Client: How does a small helical binder cover a surface where greasy strand residues lie beside acidic side chains and polar loops? That is the problem posed by this PEP-CTERM protein-sorting domain-containing protein from Nostocales.

The target sequence is: MDSEIESQPKNLKTIMLYRKVTWLIPVALTLFSFVTHVKQVNAQTKENIYKFSITYDALAIFGPVFNEEKNILDVAVIGQSIGDAPFGLTNFDSRTYGRFEERGTQIFSTFDADPSVFGIDGNIRGDRYFGGSNELFGRASDSAVIDLVQQTIVGGGIINITGGTGLFKNATGLITFTQSDRLSPTSTEGPLTSRGVAVLNFTIRTPQTVPEPTNTTTLTGLGLAGAGLLLQHRRRFKSY

The starting 65-residue minibinder is: MKKKSKITLLMEMIGFASLTLKKAEGYGPLSDDLRLAITKEAIKAFKKDPTNIEEKAEAVARKFA

Here is the predicted structure of the unmutated complex.
């Protein structure tokens, strides 16, 4: 009785542990197959990568108040390129939510396109880069420090690429940036503004278009067209 | 009418105070020490009462004129 009971609990523990490990092994193998399958698909999927920097003359607009209780402002930034702007990305519009915290003679600020970062309701906002035949869309997450004595705002962060048009259809990737502005002249009506220079470093990934699935149809068509051209060419050379 | 944030009002108050002092001193650049001092006084006054910022900014500037 004692040996059977001890044997059963020990066998049950071993069996239960083995069954737990056995169940985990099939789950782990399934996950491994999925990961391997995804890696194999990704290895077969080619992408274009575009890397460049653009410097913009940028105007930032801080306000109006979006959520007074949580001290959240509407934030807009508009930019126009200074000098070269690859792929026609000469302009941008950026919309975020901003939260400001005063610390002595400085104000620490955080900005995000996603209002849930600040615990508020609202639409997810975004960035648009444009000016030519291509557009790029993104969502910014950044921070800055306002120096109340020097009347400057300096910061930077990231912009997650969410899509685009033209060359940038289905784009993903990342923009890193810095921005250094002076705050607007005082005594003006309207919201607080600043103007300065933003340097954006783009890394854009797009899916490579594979000429398929009608390759057989296309090759057949090219083959038939080629044969027709050859037959037409022979008739011309007959000199009849 | 859209409501200005307290940060916007504070920046405006600091700006009004700086401009008032510049007018009294001939529109020259303010020294770094004076800019720091007027900024601190503006922040102090703003925290006490964030209303009537233009009038308060003038009062702050007079402390340094």
């Amino acid at each position: 009785m004692d040996s059977e009971i001890e044997s059963q609990p020990k066998n049950l523990k071993t069996i239960m542990l083995y069954r737990k490990v056995t169940w985990l092994i099939p789950v782990a193998l399934t996950l491994f197959s999925f990961v391997t399958h995804v890696k194999q698909v990704n290895a077969q999927t080619k992408e274009n990568i575009y890397k460049f920097s653009i410097t913009y003359d940028a105007l930032a607009i801080f306000g109006p108040v979006f959520n007074e209780e949580k001290n959240i402002l509407d934030v807009a930034v508009i930019g126009q390129s200074i000098g070269d702007a690859p792929f026609g990305l000469t302009n941008f519009d950026s919309r975020t939510y901003g939260r400001f915290e005063e610390r002595g003679t400085q104000i620490f600020s955080t900005f995000d396109a996603d209002p849930s970062v600040f615990g508020i309701d609202g639409n997810i906002r975004g960035d648009r880069y444009f000016g030519g035949s291509n557009e790029l869309f993104g969502r910014a997450s950044d921070s800055a420090v306002i120096d109340l004595v020097q009347q400057t705002i300096v910061g930077g962060g990231i912009i997650n690429i969410t899509g685009g048009t033209g060359l940038f259809k289905n784009a993903t990737g990342l923009i890193t940036f810095t921005q250094s502005d002076r705050l607007s002249p005082t005594s003006t009506e309207g919201p607080l503004t600043s103007r300065g220079v933003a340097v954006l470093n783009f890394t854009i990934r797009t899916p490579q278009t594979v000429p398929e699935p009608t390759n057989t149809t296309t090759l057949t068509g090219l083959g038939l067209a080629g044969a027709g051209l050859l037959l037409q060419h022979r008739r011309r050379f007959k000199s009849y | 009418m859209k409501k200005k944030s307290k940060i916007t009002l504070l920046m405006e108050m600091i700006g009004f105070a700086s401009l008032t002092l510049k007018k009294a001193e001939g529109y020259g650049p303010l020294s770094d020490d004076l800019r720091l001092a007027i900024t601190k006084e503006a922040i102090k006054a703003f925290k006490k009462d964030p209303t009537n910022i233009e009038e308060k900014a003038e009062a702050v500037a007079r402390k340094f004129a």

Consultant: Burying nonpolar surface generally helps, while burying a polar group without a partner costs energy. The structures here are computed, so every effect on binding is a prediction, not a measurement. Each variant is compared with the template, meaning the best design so far, and all mutations are in the binder.

Client: L36, in the binder's second helix, rests on target V149. Is L36Q predicted to be a stronger binder?

Consultant: No, it is predicted to bind about as well, so the template stays. The variant has no reliable modeled pose, which leaves the glutamine's contacts unknown.

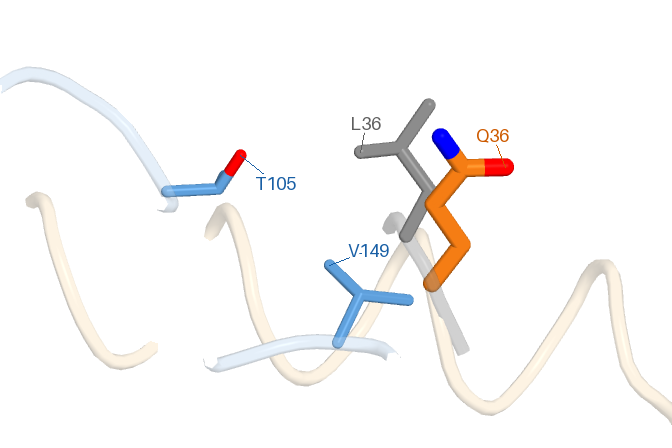
L36Q near target T105 and V149, with the old side chain gray, the new one orange and the target's residues blue. The close-ups each come from a single predicted structure, whose polar contacts are dashed; some don't hold up in repeat predictions, and the text doesn't count them.

Client: T8, in the first helix, lies against target L192. If T8S were the only difference, would predicted binding remain the same?

Consultant: Yes, roughly, and we keep threonine. Serine hydrogen-bonds to the backbone of target L192, perhaps making up for the lost methyl group.

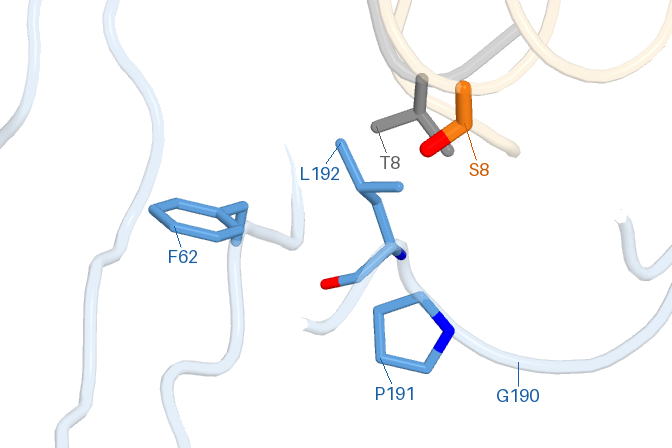
T8S with target F62, G190, P191 and L192.

Client: K47, in the second helix, only grazes target E102. Is K47N likely to harm binding?

Consultant: No, it is predicted to be neutral, and lysine stays. The charge seems to matter little in this template, though the variant's placement is too uncertain to say more.

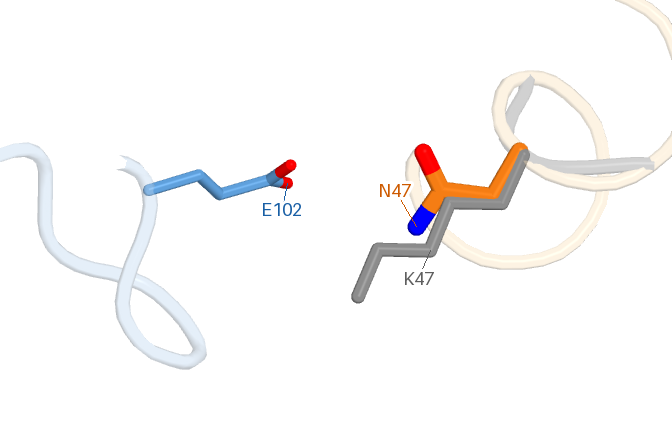
K47N laid onto the earlier design's pose, beside target E102.

Client: D32, also in the second helix, hardly reaches target Q150. Is it correct that D32Q outperforms the template?

Consultant: Correct, it is predicted to bind better and becomes the template. Q32 hydrogen-bonds to target Q150. Glutamine is longer than aspartate and can donate as well as accept hydrogen bonds, which probably suits that loop amide.

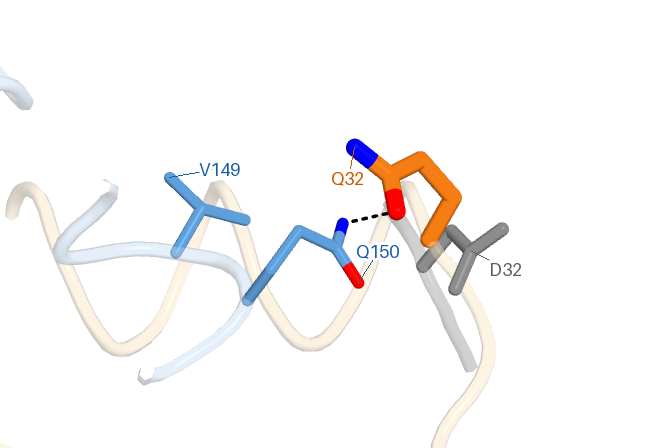
D32Q with target V149 and Q150.

Client: I7, in the first helix, sits on target F100 and I107. Is I7K beneficial, detrimental or neutral?

Consultant: Detrimental, with a large predicted loss, so it is dropped. No dependable pose emerges, but a charged amine is plausibly a poor replacement for isoleucine against these nonpolar strand residues.

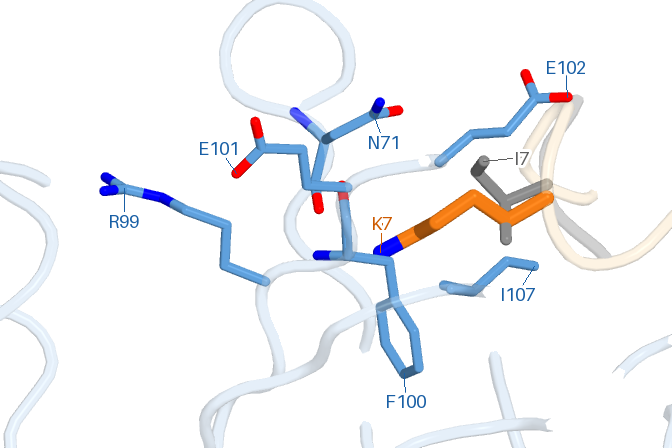
I7K laid onto the earlier design's pose, among target N71, R99, F100, E101, E102 and I107.

Client: Would swapping the template for I7V, at that same contact, improve our hit?

Consultant: No, it is a predicted setback, though a smaller one, and isoleucine stays. Valine still meets target F100 and I107, but with one carbon fewer it presumably fills the space less well. Both results suggest that this position needs nonpolar bulk.

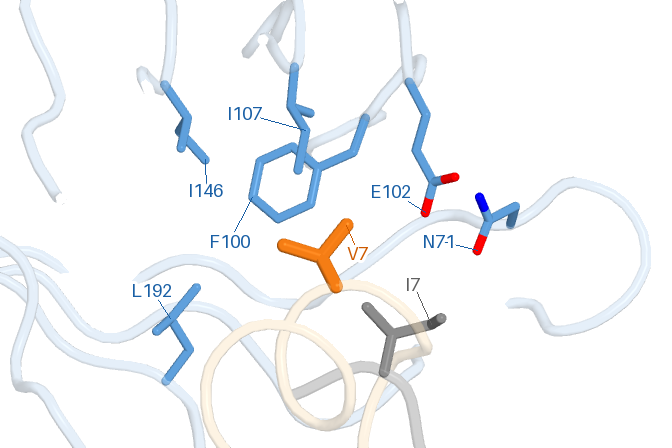
I7V with target N71, F100, E102, I107, I146 and L192.

Client: Back to binder T8, which touches target L192. Is T8V a stronger binder?

Consultant: Yes, it is predicted to be much stronger, and it becomes the template. V8 contacts target F62 as well as L192. Binder M11 also reaches F62, and binder E54 meets target T188. Valine has threonine's shape with a methyl replacing the hydroxyl. Since serine makes little difference, the gain likely comes from offering this greasy patch a wholly nonpolar side chain.

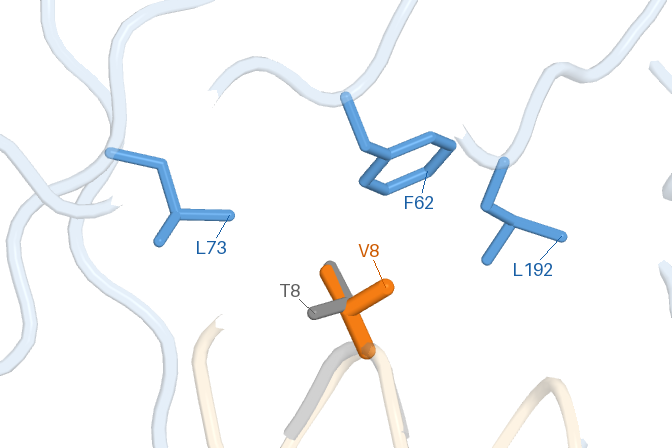
T8V with target F62, L73 and L192.

Client: K4, in the binder's opening loop, now hydrogen-bonds to the backbone of target G190. With K4T alone, would binding remain the same?

Consultant: No, it is predicted to fall sharply, so we keep lysine. T4 merely brushes target V65, the G190 bond is gone, and binder M11 leaves target F62. Threonine may be too short to hold this end of the binder in its present position.

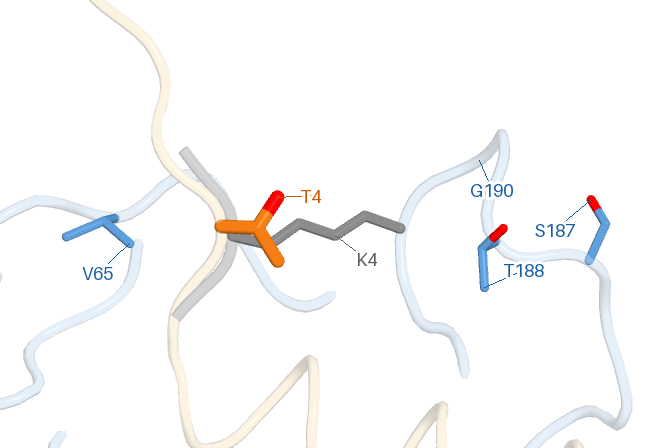
K4T with target V65, S187, T188 and G190.

Client: I14, in the first helix, leans on target L148. Is I14A likely to be harmful?

Consultant: No, it is likely neutral, and the template stands. Alanine still touches L148, while binder L10 gains contact with target E102 and L148, and binder M11 with L148. However, M11 loses target F62 and L183, and binder K3 loses its backbone hydrogen bond to target V65. In this pose, the neighbors seem able to compensate for a smaller residue.

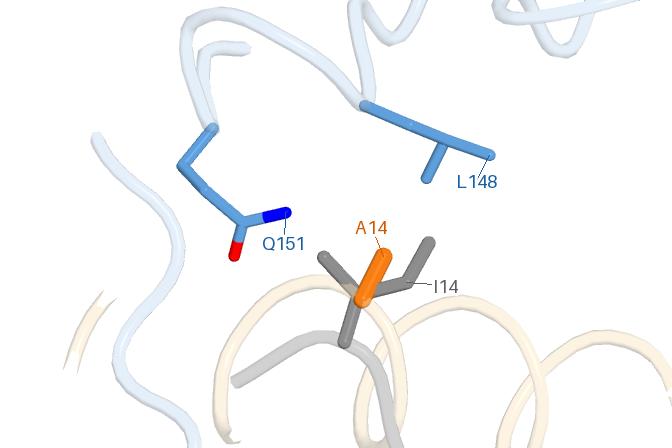
I14A with target L148 and Q151.

Client: L10, in the same helix, makes only glancing contact with target E102 and L148. Is it correct that L10Q outperforms the template?

Consultant: Correct, predicted binding improves, and this is the new template. Q10 lies against target F100 and E102 and hydrogen-bonds to E102. Glutamine probably suits this boundary because its methylenes can cover an aromatic ring while its amide pairs with a carboxylate.

The pose also shifts. Binder S5, K6 and I7 gain contacts with target E68, N71 and V65, respectively. Binder K3 gives up its backbone bond to V65 and its salt bridge to E68, and binder K4 releases target G190. The gain may therefore reflect the whole rearrangement.

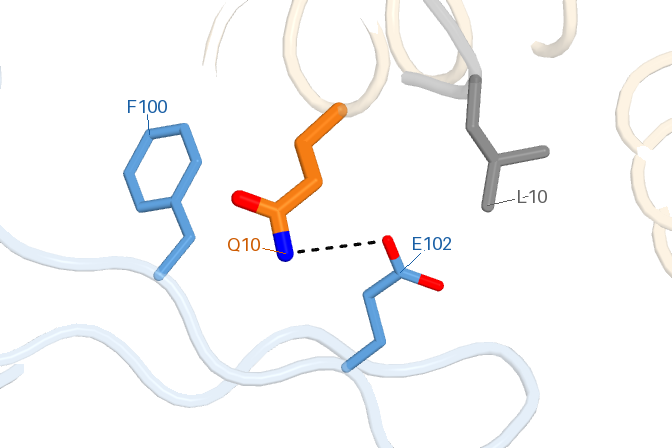
L10Q with target F100 and E102, the old binder laid onto the new pose.

Client: S18, farther along the first helix, hydrogen-bonds to target Q151. Which label fits S18Q: beneficial, detrimental or neutral?

Consultant: Neutral, by prediction, so serine stays. Glutamine keeps that bond, presses against Q151 and adds hydrogen bonds to the backbone of target S184 and T186. The cost of ordering a flexible side chain and shedding its water may cancel these additions.

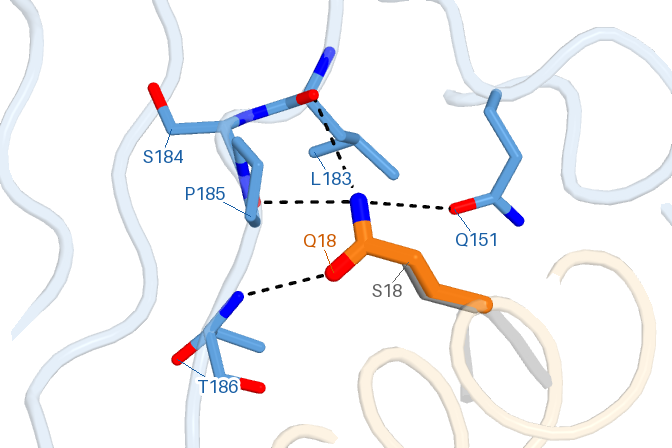
S18Q with target Q151, L183, S184, P185 and T186.

Client: Binder A17, next door, scarcely touches target Q151. Would switching to A17R improve our hit?

Consultant: No, it is a large predicted setback, and we keep alanine. The variant cannot be placed with confidence. There may be no room for a long, charged side chain, but no contacts confirm that.

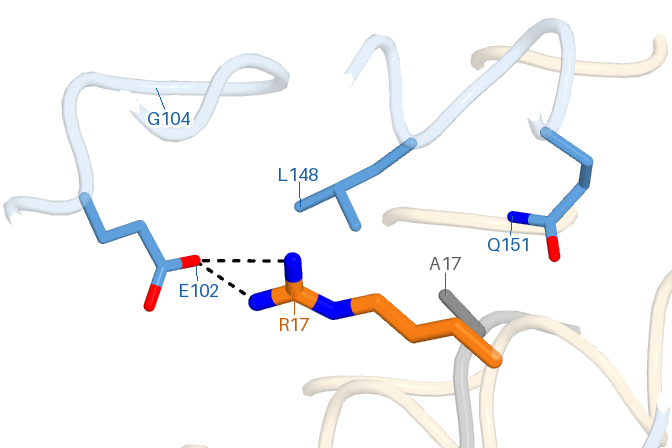
A17R with target E102, G104, L148 and Q151.

Client: R35, in the second helix, rests on target V149 and hydrogen-bonds to its backbone. Is R35K a stronger binder?

Consultant: No, it is expected to bind about as well, and arginine stays. Lysine only skims V149, so the backbone bond appears dispensable, at least with a flexible, positive replacement.

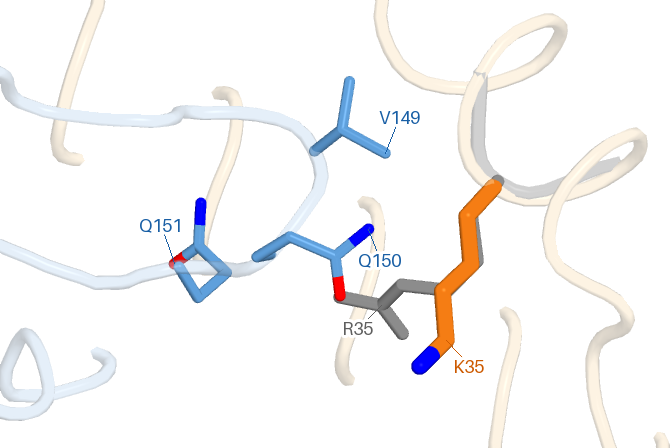
R35K with target V149, Q150 and Q151.

Client: In the shifted pose, binder I14 nestles among target F100, I107, L148, L183 and L192. If I14T were the only change, would binding hold steady?

Consultant: No, it is predicted to decrease, so isoleucine stays. Threonine retains only L148 and L192, and binder Q10 loses target F100 and E102, including its hydrogen bond. A smaller, polar residue probably suits this hydrophobic cluster poorly. Alanine is tolerated in the earlier pose, where position 14 is less enclosed, so we cannot separate size from polarity.

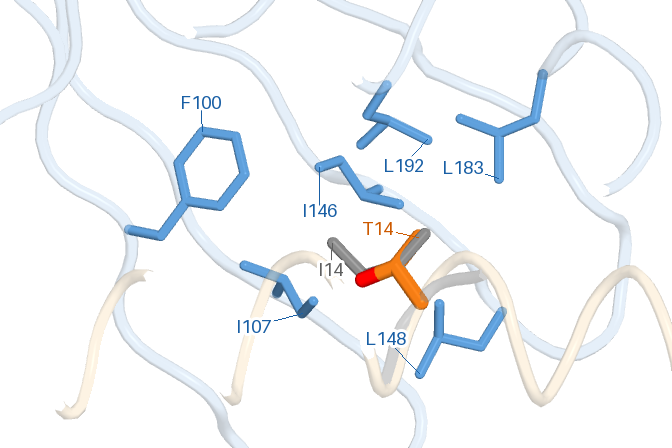
I14T with target F100, I107, I146, L148, L183 and L192.

Client: Returning to binder R35 and its hold on target V149, is R35Y likely to be harmful?

Consultant: Yes, it is predicted to be very harmful and is dropped. Tyrosine makes scant contact with V149, binder L36 moves onto that residue, and binder I14 loses target L183. Lysine forgoes the backbone bond without penalty, so the likelier causes are the rigid ring or the missing charge.

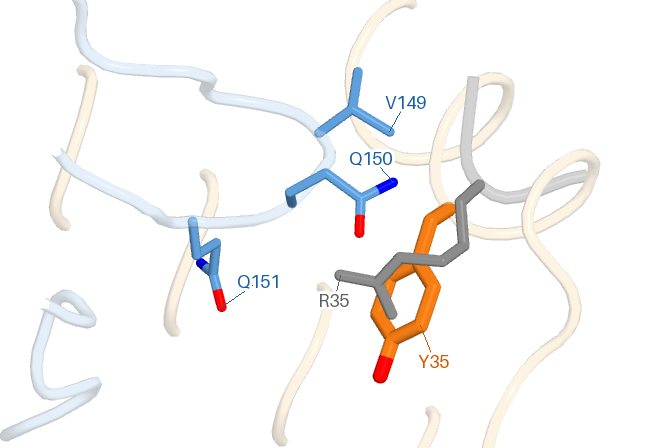
R35Y with target V149, Q150 and Q151.

Client: L19, in the first helix, has no consistent contact with the target. Is it correct that L19E outperforms the template?

Consultant: Incorrect, its predicted performance is on par, and leucine stays. Glutamate just brushes target T186, so the position is probably too peripheral to matter much.

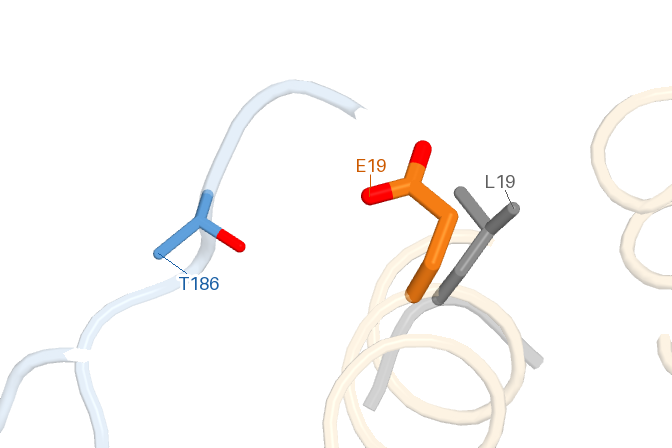
L19E beside target T186.

Client: Which design comes out best overall?

Consultant: T8V/L10Q/D32Q, which has a confidently modeled interface and is predicted to bind far better than the start.

Its sequence is: MKKKSKIVLQMEMIGFASLTLKKAEGYGPLSQDLRLAITKEAIKAFKKDPTNIEEKAEAVARKFA

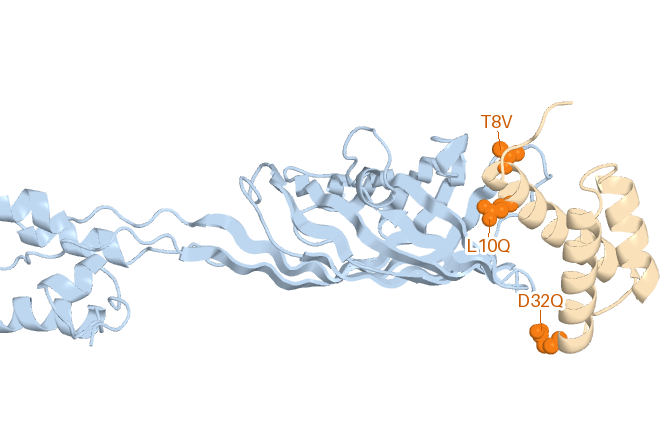
The whole final complex, with the target pale blue, the binder pale orange and the side chains that differ from the start as orange spheres.

Client: What does this target want from a binder?

Consultant: The predictions favor a nonpolar core with polar partners around it. Binder I7 covers target V65, L73 and F100, while binder I14 fills the cluster of target F100, I107, L148, L183 and L192. Isoleucine is the best option tried at both in their final setting or on the way to it. Valine is favored at binder position 8, although its direct contacts belong to the earlier pose. Binder T39 and I43 also cover target T105 and L148, but no variant tests them.

At the rim, the predictions favor glutamine at binder positions 10 and 32, paired with target E102 and Q150. Serine or glutamine at 18 serves target Q151, and arginine or lysine at 35 suits the spot beside target V149. They disfavor lysine or a smaller side chain at 7, threonine at 14, arginine at 17, tyrosine at 35 and, at least in the earlier pose, threonine at 4. Extra hydrogen bonds alone do not guarantee a predicted gain, and each position has to be judged in the pose the binder currently takes.